# Editing a minibinder against the bacterial small-conductance mechanosensitive channel

The target was the small-conductance mechanosensitive channel from bacteria.

Target sequence: MALAIGMAWSGLLANLAAGGFIIVLRPFKVGDMISAAGVTGTVVEIGLFVTSINASENVLNLVGNNKIFSDTIINFSSNDFRSVELTAILPGTADEQAIIPRLKDQIARLPNVLSSPAVDVHLSSTTADSITLSVRPYCHNNHYDSVHRQTLALIRALMLNMSERHA

Starting binder: SDEDDKKLLRSFLKAARYYKRKYIEYKKNVDQEDEDIKAILKFLKGLYDILTILEKAVKKQLNQ

This is the structural model for those sequences.
């Protein structure tokens, strides 16, 4: 009985101590997008023993503070602005030299996309059948979701236009 | 928010005081000569000392 009780206290106190380190050192706060302990998502709540993280699929994860503190913590929200990182996969016949400046201009005109740093669009890979563009607008952290959605819509429209031309 | 942060800091202090008290009670009520109990007490004492350090840091943040 005494040994089992002591072992249970060990687990609880380890999570509490890690919780204390998190709230004192503040490697992240509620609302930040982080990656830790094999989970990537937005911090919903920091508890004394567990931290709640809403993953990208809108799946809530409850992760013990000891597990979070013992692993690498990546905070995507710690800077005043961040990149939104997307890819566009186009037919191998696409003229990226013409497409890149046009896409940059369209994205730069979106609401809440920063002019400094400027939108980055560049060729990241090619195959015989396709090319892949890396698409990176920058925005303040509170606009991340809207900029992501609107940039994705522009990429989708570009891809649909390319599909129409094959006929 | 700032108020949500202060609530969390206060909750930590309350929990840390509670668990430090429970460590003292546990130590008094166990066979400290048992080798497995000794190992657990050593680990719990380490956590007790860490909680003491964290309590000081949290109190400092609440006073800012």
């Amino acid at each position: 009985m005494a040994l089992a009780i002591g072992m249970a206290w060990s687990g609880l106190l380890a999570n509490l101590a890690a919780g204390g380190f998190i709230i004192v050192l503040r490697p992240f706060k509620v609302g930040d997008m982080i990656s830790a302990a094999g989970v990537t998502g937005t911090v919903v709540e920091i508890g004394l023993f567990v931290t709640s993280i809403n993953a990208s699929e809108n799946v809530l994860n409850l992760v013990g503070n000891n597990k979070i503190f013992s692993d690498t913590i990546i905070n995507f929200s710690s800077n005043d602005f961040r990149s939104v990182e997307l890819t566009a996969i186009l037919p191998g016949t696409a003229d990226e030299q013409a497409i890149i400046p046009r896409l940059k201009d369209q994205i730069a005109r979106l609401p809440n996309v920063l002019s400094s740093p400027a939108v980055d669009v560049h060729l990241s890979s090619t195959t015989a059948d396709s090319i892949t563009l890396s698409v990176r607008p920058y925005c303040h952290n509170n606009h991340y979701d809207s900029v992501h959605r609107q940039t994705l819509a522009l990429i989708r429209a570009l891809m649909l236009n390319m599909s129409e031309r094959h006929a | 928010s700032d108020e949500d942060d202060k609530k969390l800091l206060r909750s930590f202090l309350k929990a840390a005081r509670y668990y430090k008290r429970k460590y003292i009670e546990y130590k008094k009520n166990v066979d400290q000569e048992d080798e497995d109990i000794k190992a657990i007490l050593k680990f719990l004492k380490g956590l007790y000392d860490i909680l003491t350090i964290l309590e000081k840091a949290v109190k400092k943040q609440l006073n800012q």

All structures here were modeled, so read every effect on binding as a prediction, not a measurement.

## V to L at position 30

The first mutant changed V to L at position 30, a binder loop residue that only grazed target A2. It ranked about level with the starting design, which remained the template. Leucine still only brushed A2, and binder I37 lost its contact with that residue. The extra carbon apparently found nothing useful to cover.

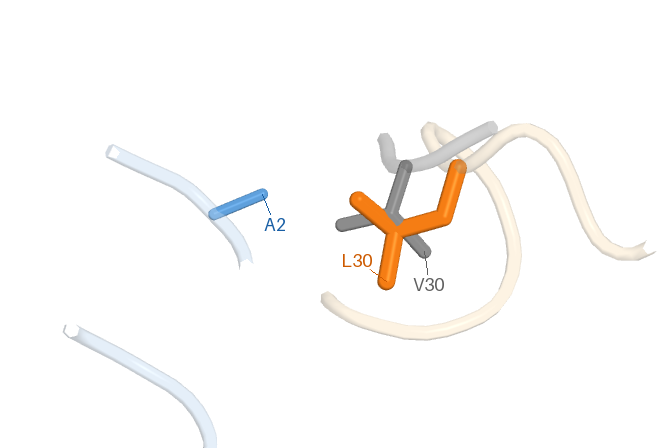
V to L at position 30 beside target A2, with the old side chain in gray, the new one in orange and the target in blue. Throughout, dashed lines are the polar contacts of just the one model drawn; the text goes by what most predictions agree on, which may be fewer bonds.

## L to Y at position 8

In helix 1, binder L8 rested against target I23 and L48. Changing L to Y at position 8 was predicted to weaken binding, so leucine stayed. The mutant could not be placed reliably on the target, which left a poor fit for the larger ring as only a guess.

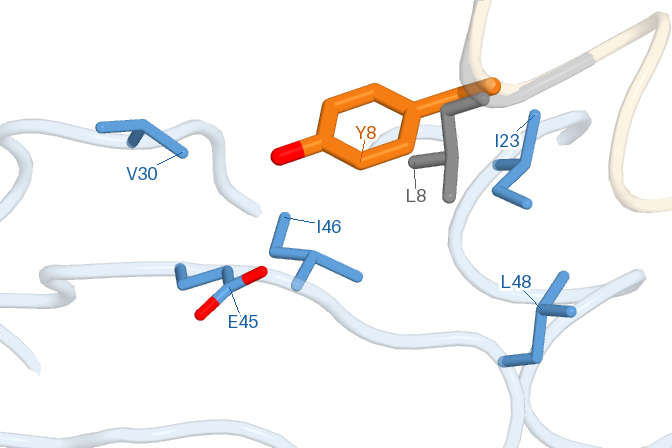
L to Y at position 8, with target residues including I23, I46 and L48.

## Y to D at position 19

This edit, Y to D at position 19, replaced a helix 1 ring nestled among target W9, L13, L16 and F49. The predicted loss was large, and the template kept tyrosine. No trustworthy bound arrangement emerged. A short, charged aspartate would probably leave this hydrophobic patch uncovered and be costly to bury.

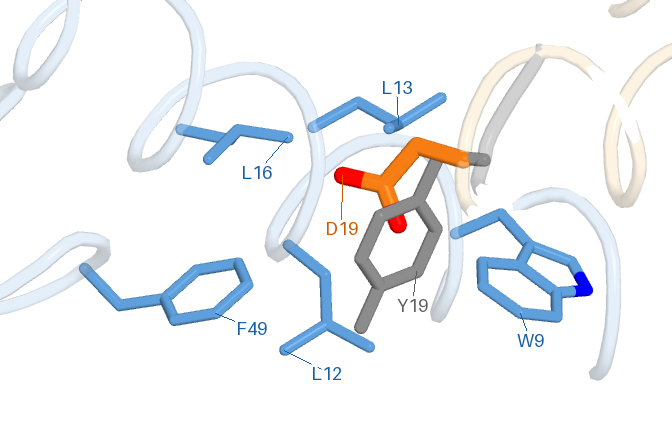
Y to D at position 19, overlaid on the template's pose, with target W9, L12, L13, L16 and F49.

## L to Y at position 47

On helix 2, binder L47 lay against target L13 and A14. The mutant with L to Y at position 47 ranked higher and became the template. Tyrosine kept those neighbors and also reached target A17. Small alanines leave room on a helix surface, and the ring plausibly filled that space better.

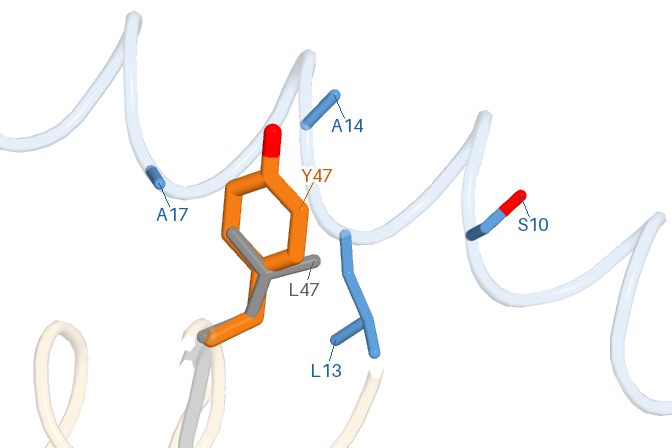
L to Y at position 47, with target S10, L13, A14 and A17.

## L to P at position 8

Next came L to P at position 8, where the template's leucine touched target I23 and I46. The edit was predicted to destabilize the complex and was dropped. Proline hardly reached I23, and the salt bridge between binder D5 and target R26 disappeared. Lacking a backbone NH, proline may have disturbed helix 1 as well as giving up packing.

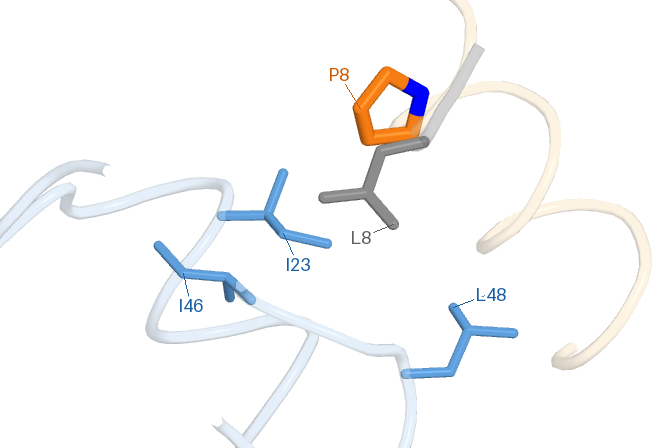
L to P at position 8, with target I23, I46 and L48.

## Y to L at position 26

Binder Y26, in helix 1, hydrogen bonded to the backbone of target A2 and lay against A2, I5 and G6. Changing Y to L at position 26 gave a predicted loss, so tyrosine stayed. Leucine touched only A2, without the hydrogen bond. Binder D36, I37 and I40 also lost contact with target L3, A2 and G6, respectively, suggesting that tyrosine helped seat this end of both helices.

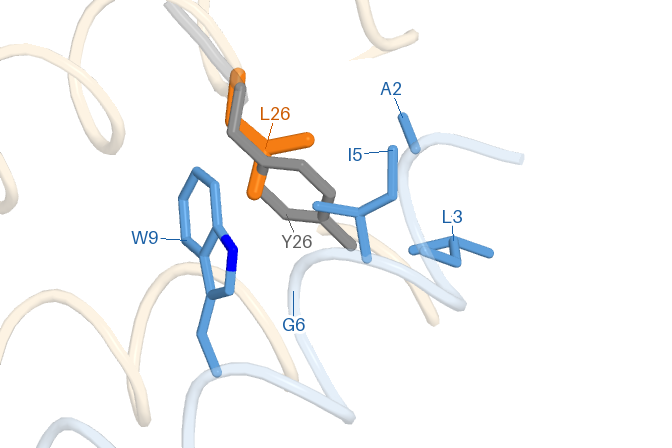
Y to L at position 26, with target A2, L3, I5, G6 and W9.

## S to E at position 11 and Q to F at position 61

This mutant combined S to E at position 11 with Q to F at position 61. Binder S11 in helix 1 skimmed target L48, while Q61 in helix 2 hydrogen bonded to the backbone of target V24. The pair ranked lower and was not kept. Glutamate remained at the fringe of L48, and phenylalanine leaned on V24 without the hydrogen bond. Losing that bond was a plausible cost, but neither edit was tested alone.

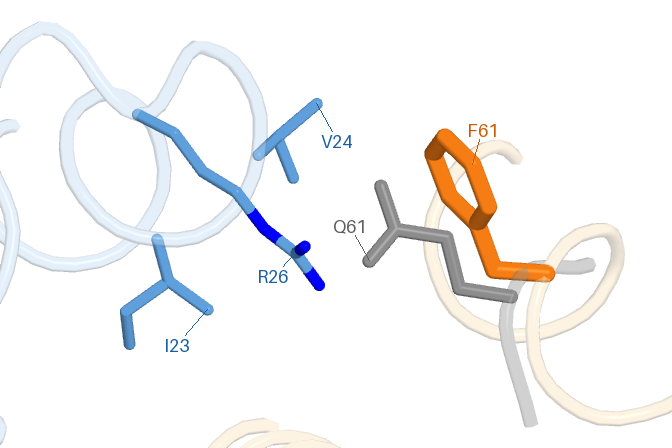
Q to F at position 61, with target I23, V24 and R26.

## L to I at position 8 and L to V at position 44

Binder L8 touched target I23 and I46, and L44 in helix 2 met target W9 and S10. Together, L to I at position 8 and L to V at position 44 were predicted to weaken binding sharply, and both leucines stayed. The model was too uncertain to show new contacts. Both replacements branch at the beta carbon and favor helices less than leucine does, so either or both could have been responsible.

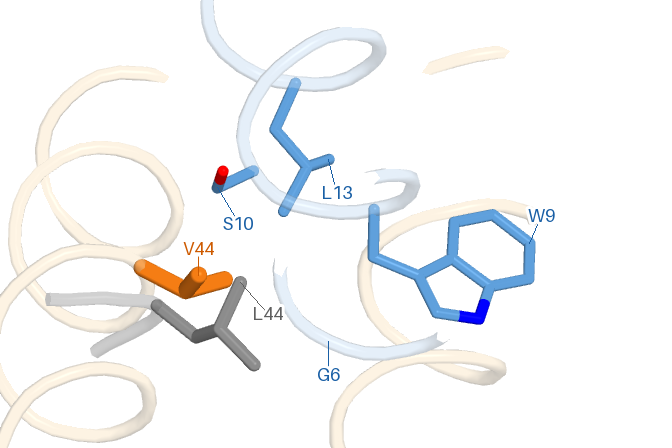
L to V at position 44, with target G6, W9, S10 and L13.

## L to K at position 9

The edit L to K at position 9 replaced a helix 1 leucine that contacted target I23. It was predicted to strengthen binding and joined Y47 in the template. Lysine still lay against I23, presumably through its hydrocarbon stem, and binder L8 gained contact with target G47. A partly exposed site may have suited a side chain whose charged tip could reach water.

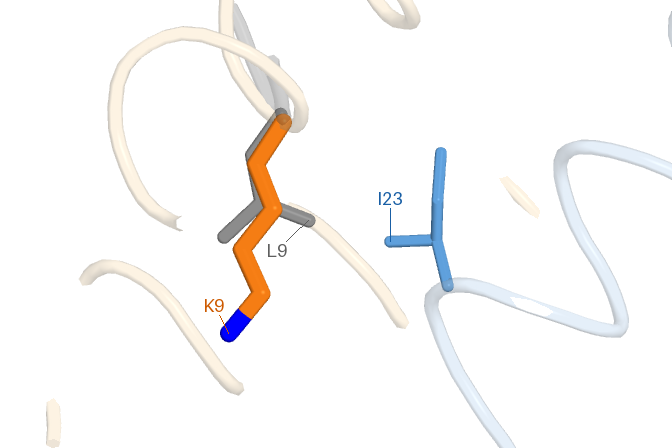
L to K at position 9, next to target I23.

## L to F at position 54

In helix 2, binder L54 sat over target A17, G20 and F21. With L to F at position 54, the mutant ranked lower and was set aside. The ring touched G20, F21 and V24 on the target but gave up A17, while binder I50 lost contact with F21. The added bulk seemed to disrupt the neighboring packing.

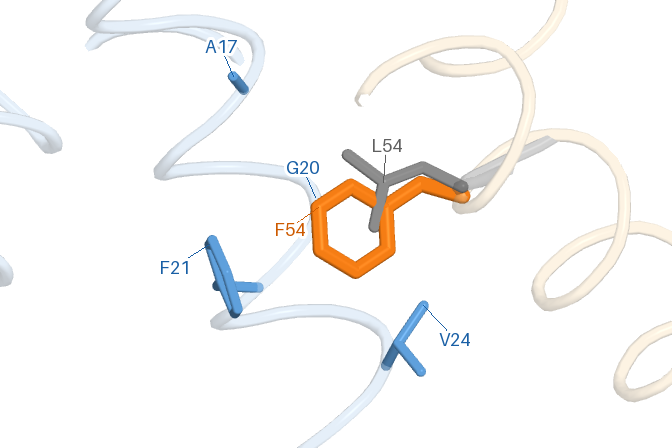
L to F at position 54, with target A17, G20, F21 and V24.

## I to L at position 40 and F to E at position 43

Two helix 2 edits came together: I to L at position 40 and F to E at position 43. The isoleucine had touched target L3, G6 and M7, and the phenylalanine had covered target S10. The pair was predicted to stabilize the complex, and both entered the template.

Leucine kept the same neighbors, while glutamate hydrogen bonded to S10. The gain came even though binder Y26, L44 and Y47 lost contact with target I5, W9 and A17, respectively. A polar partner for serine and leucine's preference for helices could each have helped, but their contributions were not separated.

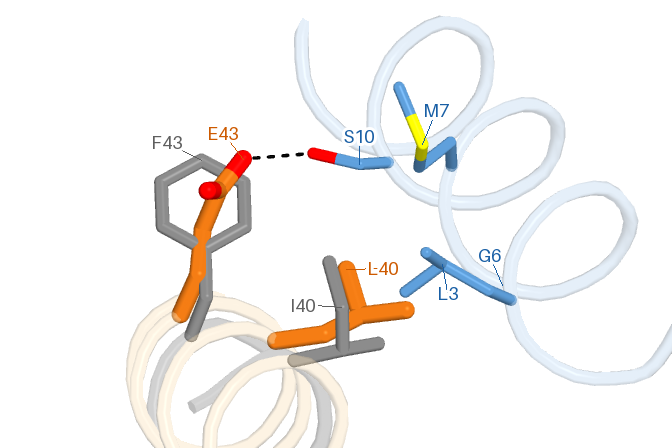
I to L at position 40 and F to E at position 43, with target L3, G6, M7 and S10.

## L to Y at position 40 and I to L at position 50

Along helix 2, binder L40 met target L3, G6 and M7, and binder I50 met target F21. Combining L to Y at position 40 with I to L at position 50 left predicted binding about the same, and the template stood. Both new residues retained those partners. Binder Y26 traded target G6 for I5, and binder L44 traded target S10 for W9, shifts that may have roughly canceled.

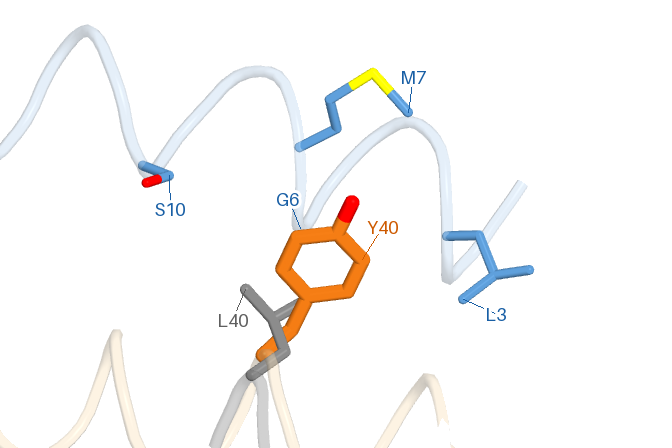
L to Y at position 40, with target L3, G6, M7 and S10.

## F to I at position 12

From helix 1, binder F12 spanned target L16, G20, I23 and L48. The mutant with F to I at position 12 ranked far lower, so phenylalanine stayed. Isoleucine held on to I23 and L48 but no longer reached L16 or G20. Glycine leaves a hollow on a helix face, and covering this one probably took the reach of an aromatic ring.

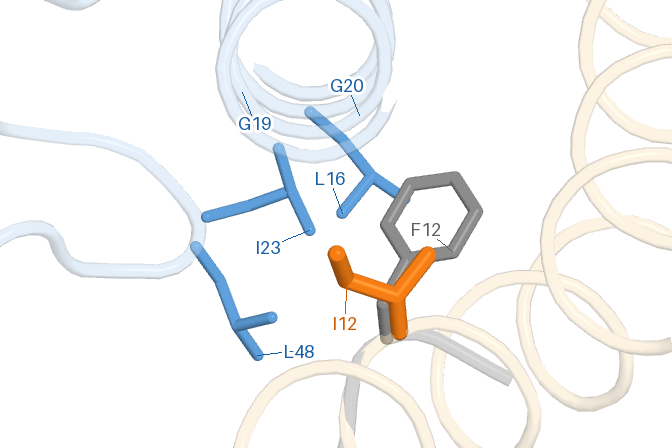
F to I at position 12, with target L16, G19, G20, I23 and L48.

## D to G at position 36 and L to M at position 40

Here D to G at position 36 accompanied L to M at position 40. Both original helix 2 residues touched target L3, and the leucine also met target G6 and M7. The ranking hardly moved, and neither edit was carried forward. Glycine only grazed L3, methionine preserved leucine's contacts, and binder Y26 regained target I5. The aspartate's contact may have mattered little, though compensation by methionine remained possible.

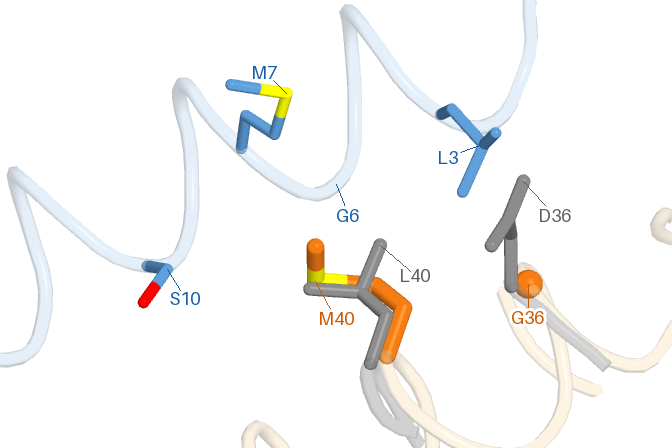
D to G at position 36 and L to M at position 40, with target L3, G6, M7 and S10.

## L to Y at position 8 on the updated template

By now binder L8 contacted target I23, I46, G47 and L48. In this setting, L to Y at position 8 was again predicted to weaken binding and was left out. Tyrosine kept I23, I46 and G47 and hydrogen bonded to the G47 backbone, but lost L48. The added bond apparently could not make up for leucine's fit.

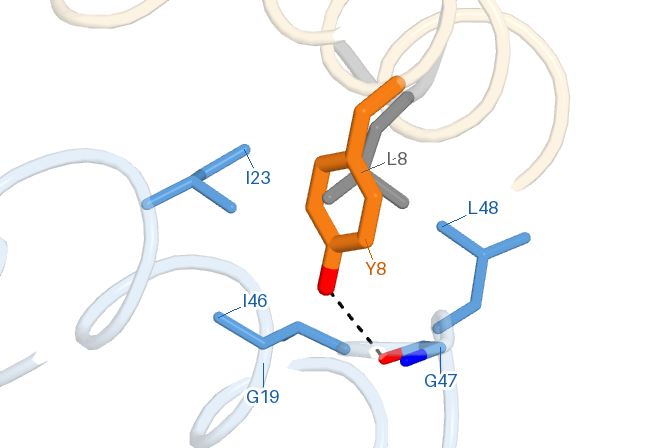
L to Y at position 8, with target G19, I23, I46, G47 and L48.

## F to W at position 12 and D to G at position 36

This mutant paired F to W at position 12 with D to G at position 36. The phenylalanine had covered target L16, G20, I23 and L48, and the aspartate had touched target L3. There was no clear predicted gain or loss, so the template was unchanged.

Tryptophan kept the ring's contacts and hydrogen bonded to the L16 backbone, while glycine scarcely reached L3. Binder L51 gained target A17, but binder L8 lost target G47 and L48, and binder S11 also lost L48. The larger ring seemed tolerable, with gains and losses across the pair perhaps balancing.

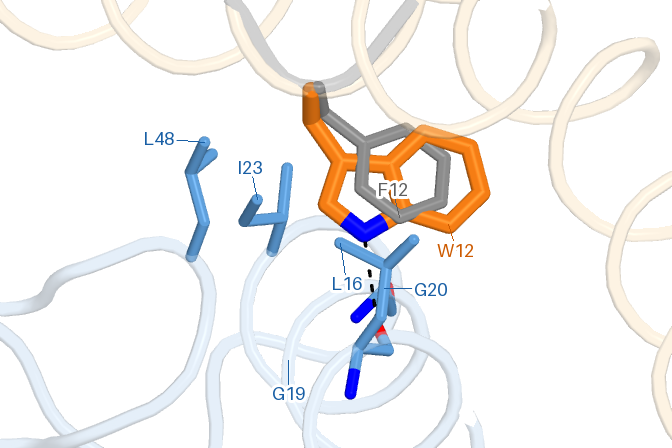
F to W at position 12, with target L16, G19, G20, I23 and L48.

## S to D at position 11

Binder S11 rested against target L48 in the template. The mutant with S to D at position 11 ranked about the same, and serine stayed. Aspartate touched L48 too, probably from the rim of the interface, where its charge could remain in water.

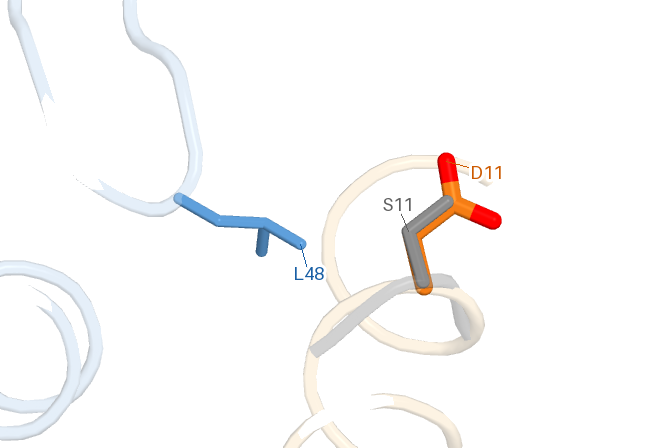
S to D at position 11, beside target L48.

## The resulting design

The best design ranked far higher than the start. It carried L to K at position 9, I to L at position 40, F to E at position 43 and L to Y at position 47.

Final binder: SDEDDKKLKRSFLKAARYYKRKYIEYKKNVDQEDEDIKALLKELKGYYDILTILEKAVKKQLNQ

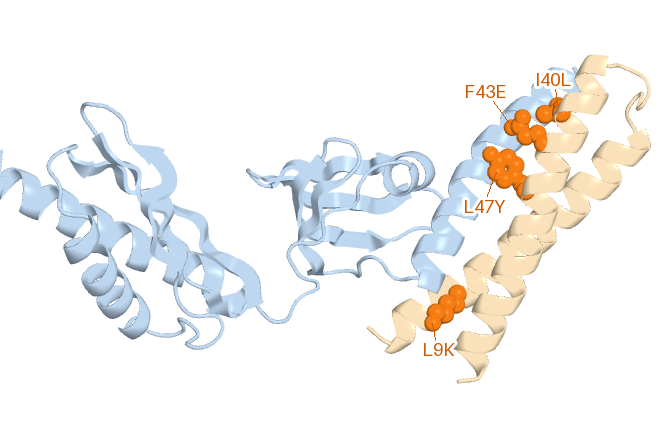
The whole final complex, with the target in pale blue, the binder in pale orange and side chains that differ from the start as orange spheres.

## What this target wanted from a binder

The predictions favored a largely hydrophobic face built from two helices. On binder helix 1, that meant leucine at 8 beside target I23 and L48, an aromatic ring at 12 over target L16 and G20, tyrosine at 19 against target L13, L16 and F49, and tyrosine at 26 reaching the backbone of target A2.

On helix 2, they favored tyrosine at 47 over target L13 and A14, and leucine at 54 over target A17, G20 and F21. Support for leucine at 40 and 44, glutamate at 43 near target S10 and glutamine at 61 near target V24 came only from paired edits. Lysine was preferred to leucine at binder position 9, position 11 accepted aspartate, and positions 36 and 40 looked permissive in the combinations tried.

The predictions argued against proline or tyrosine at binder position 8, giving up the rings at 12, 19 or 26, and phenylalanine at 54. Extra bulk or a new hydrogen bond did not appear to be enough by itself, since each had to fit the packing around it.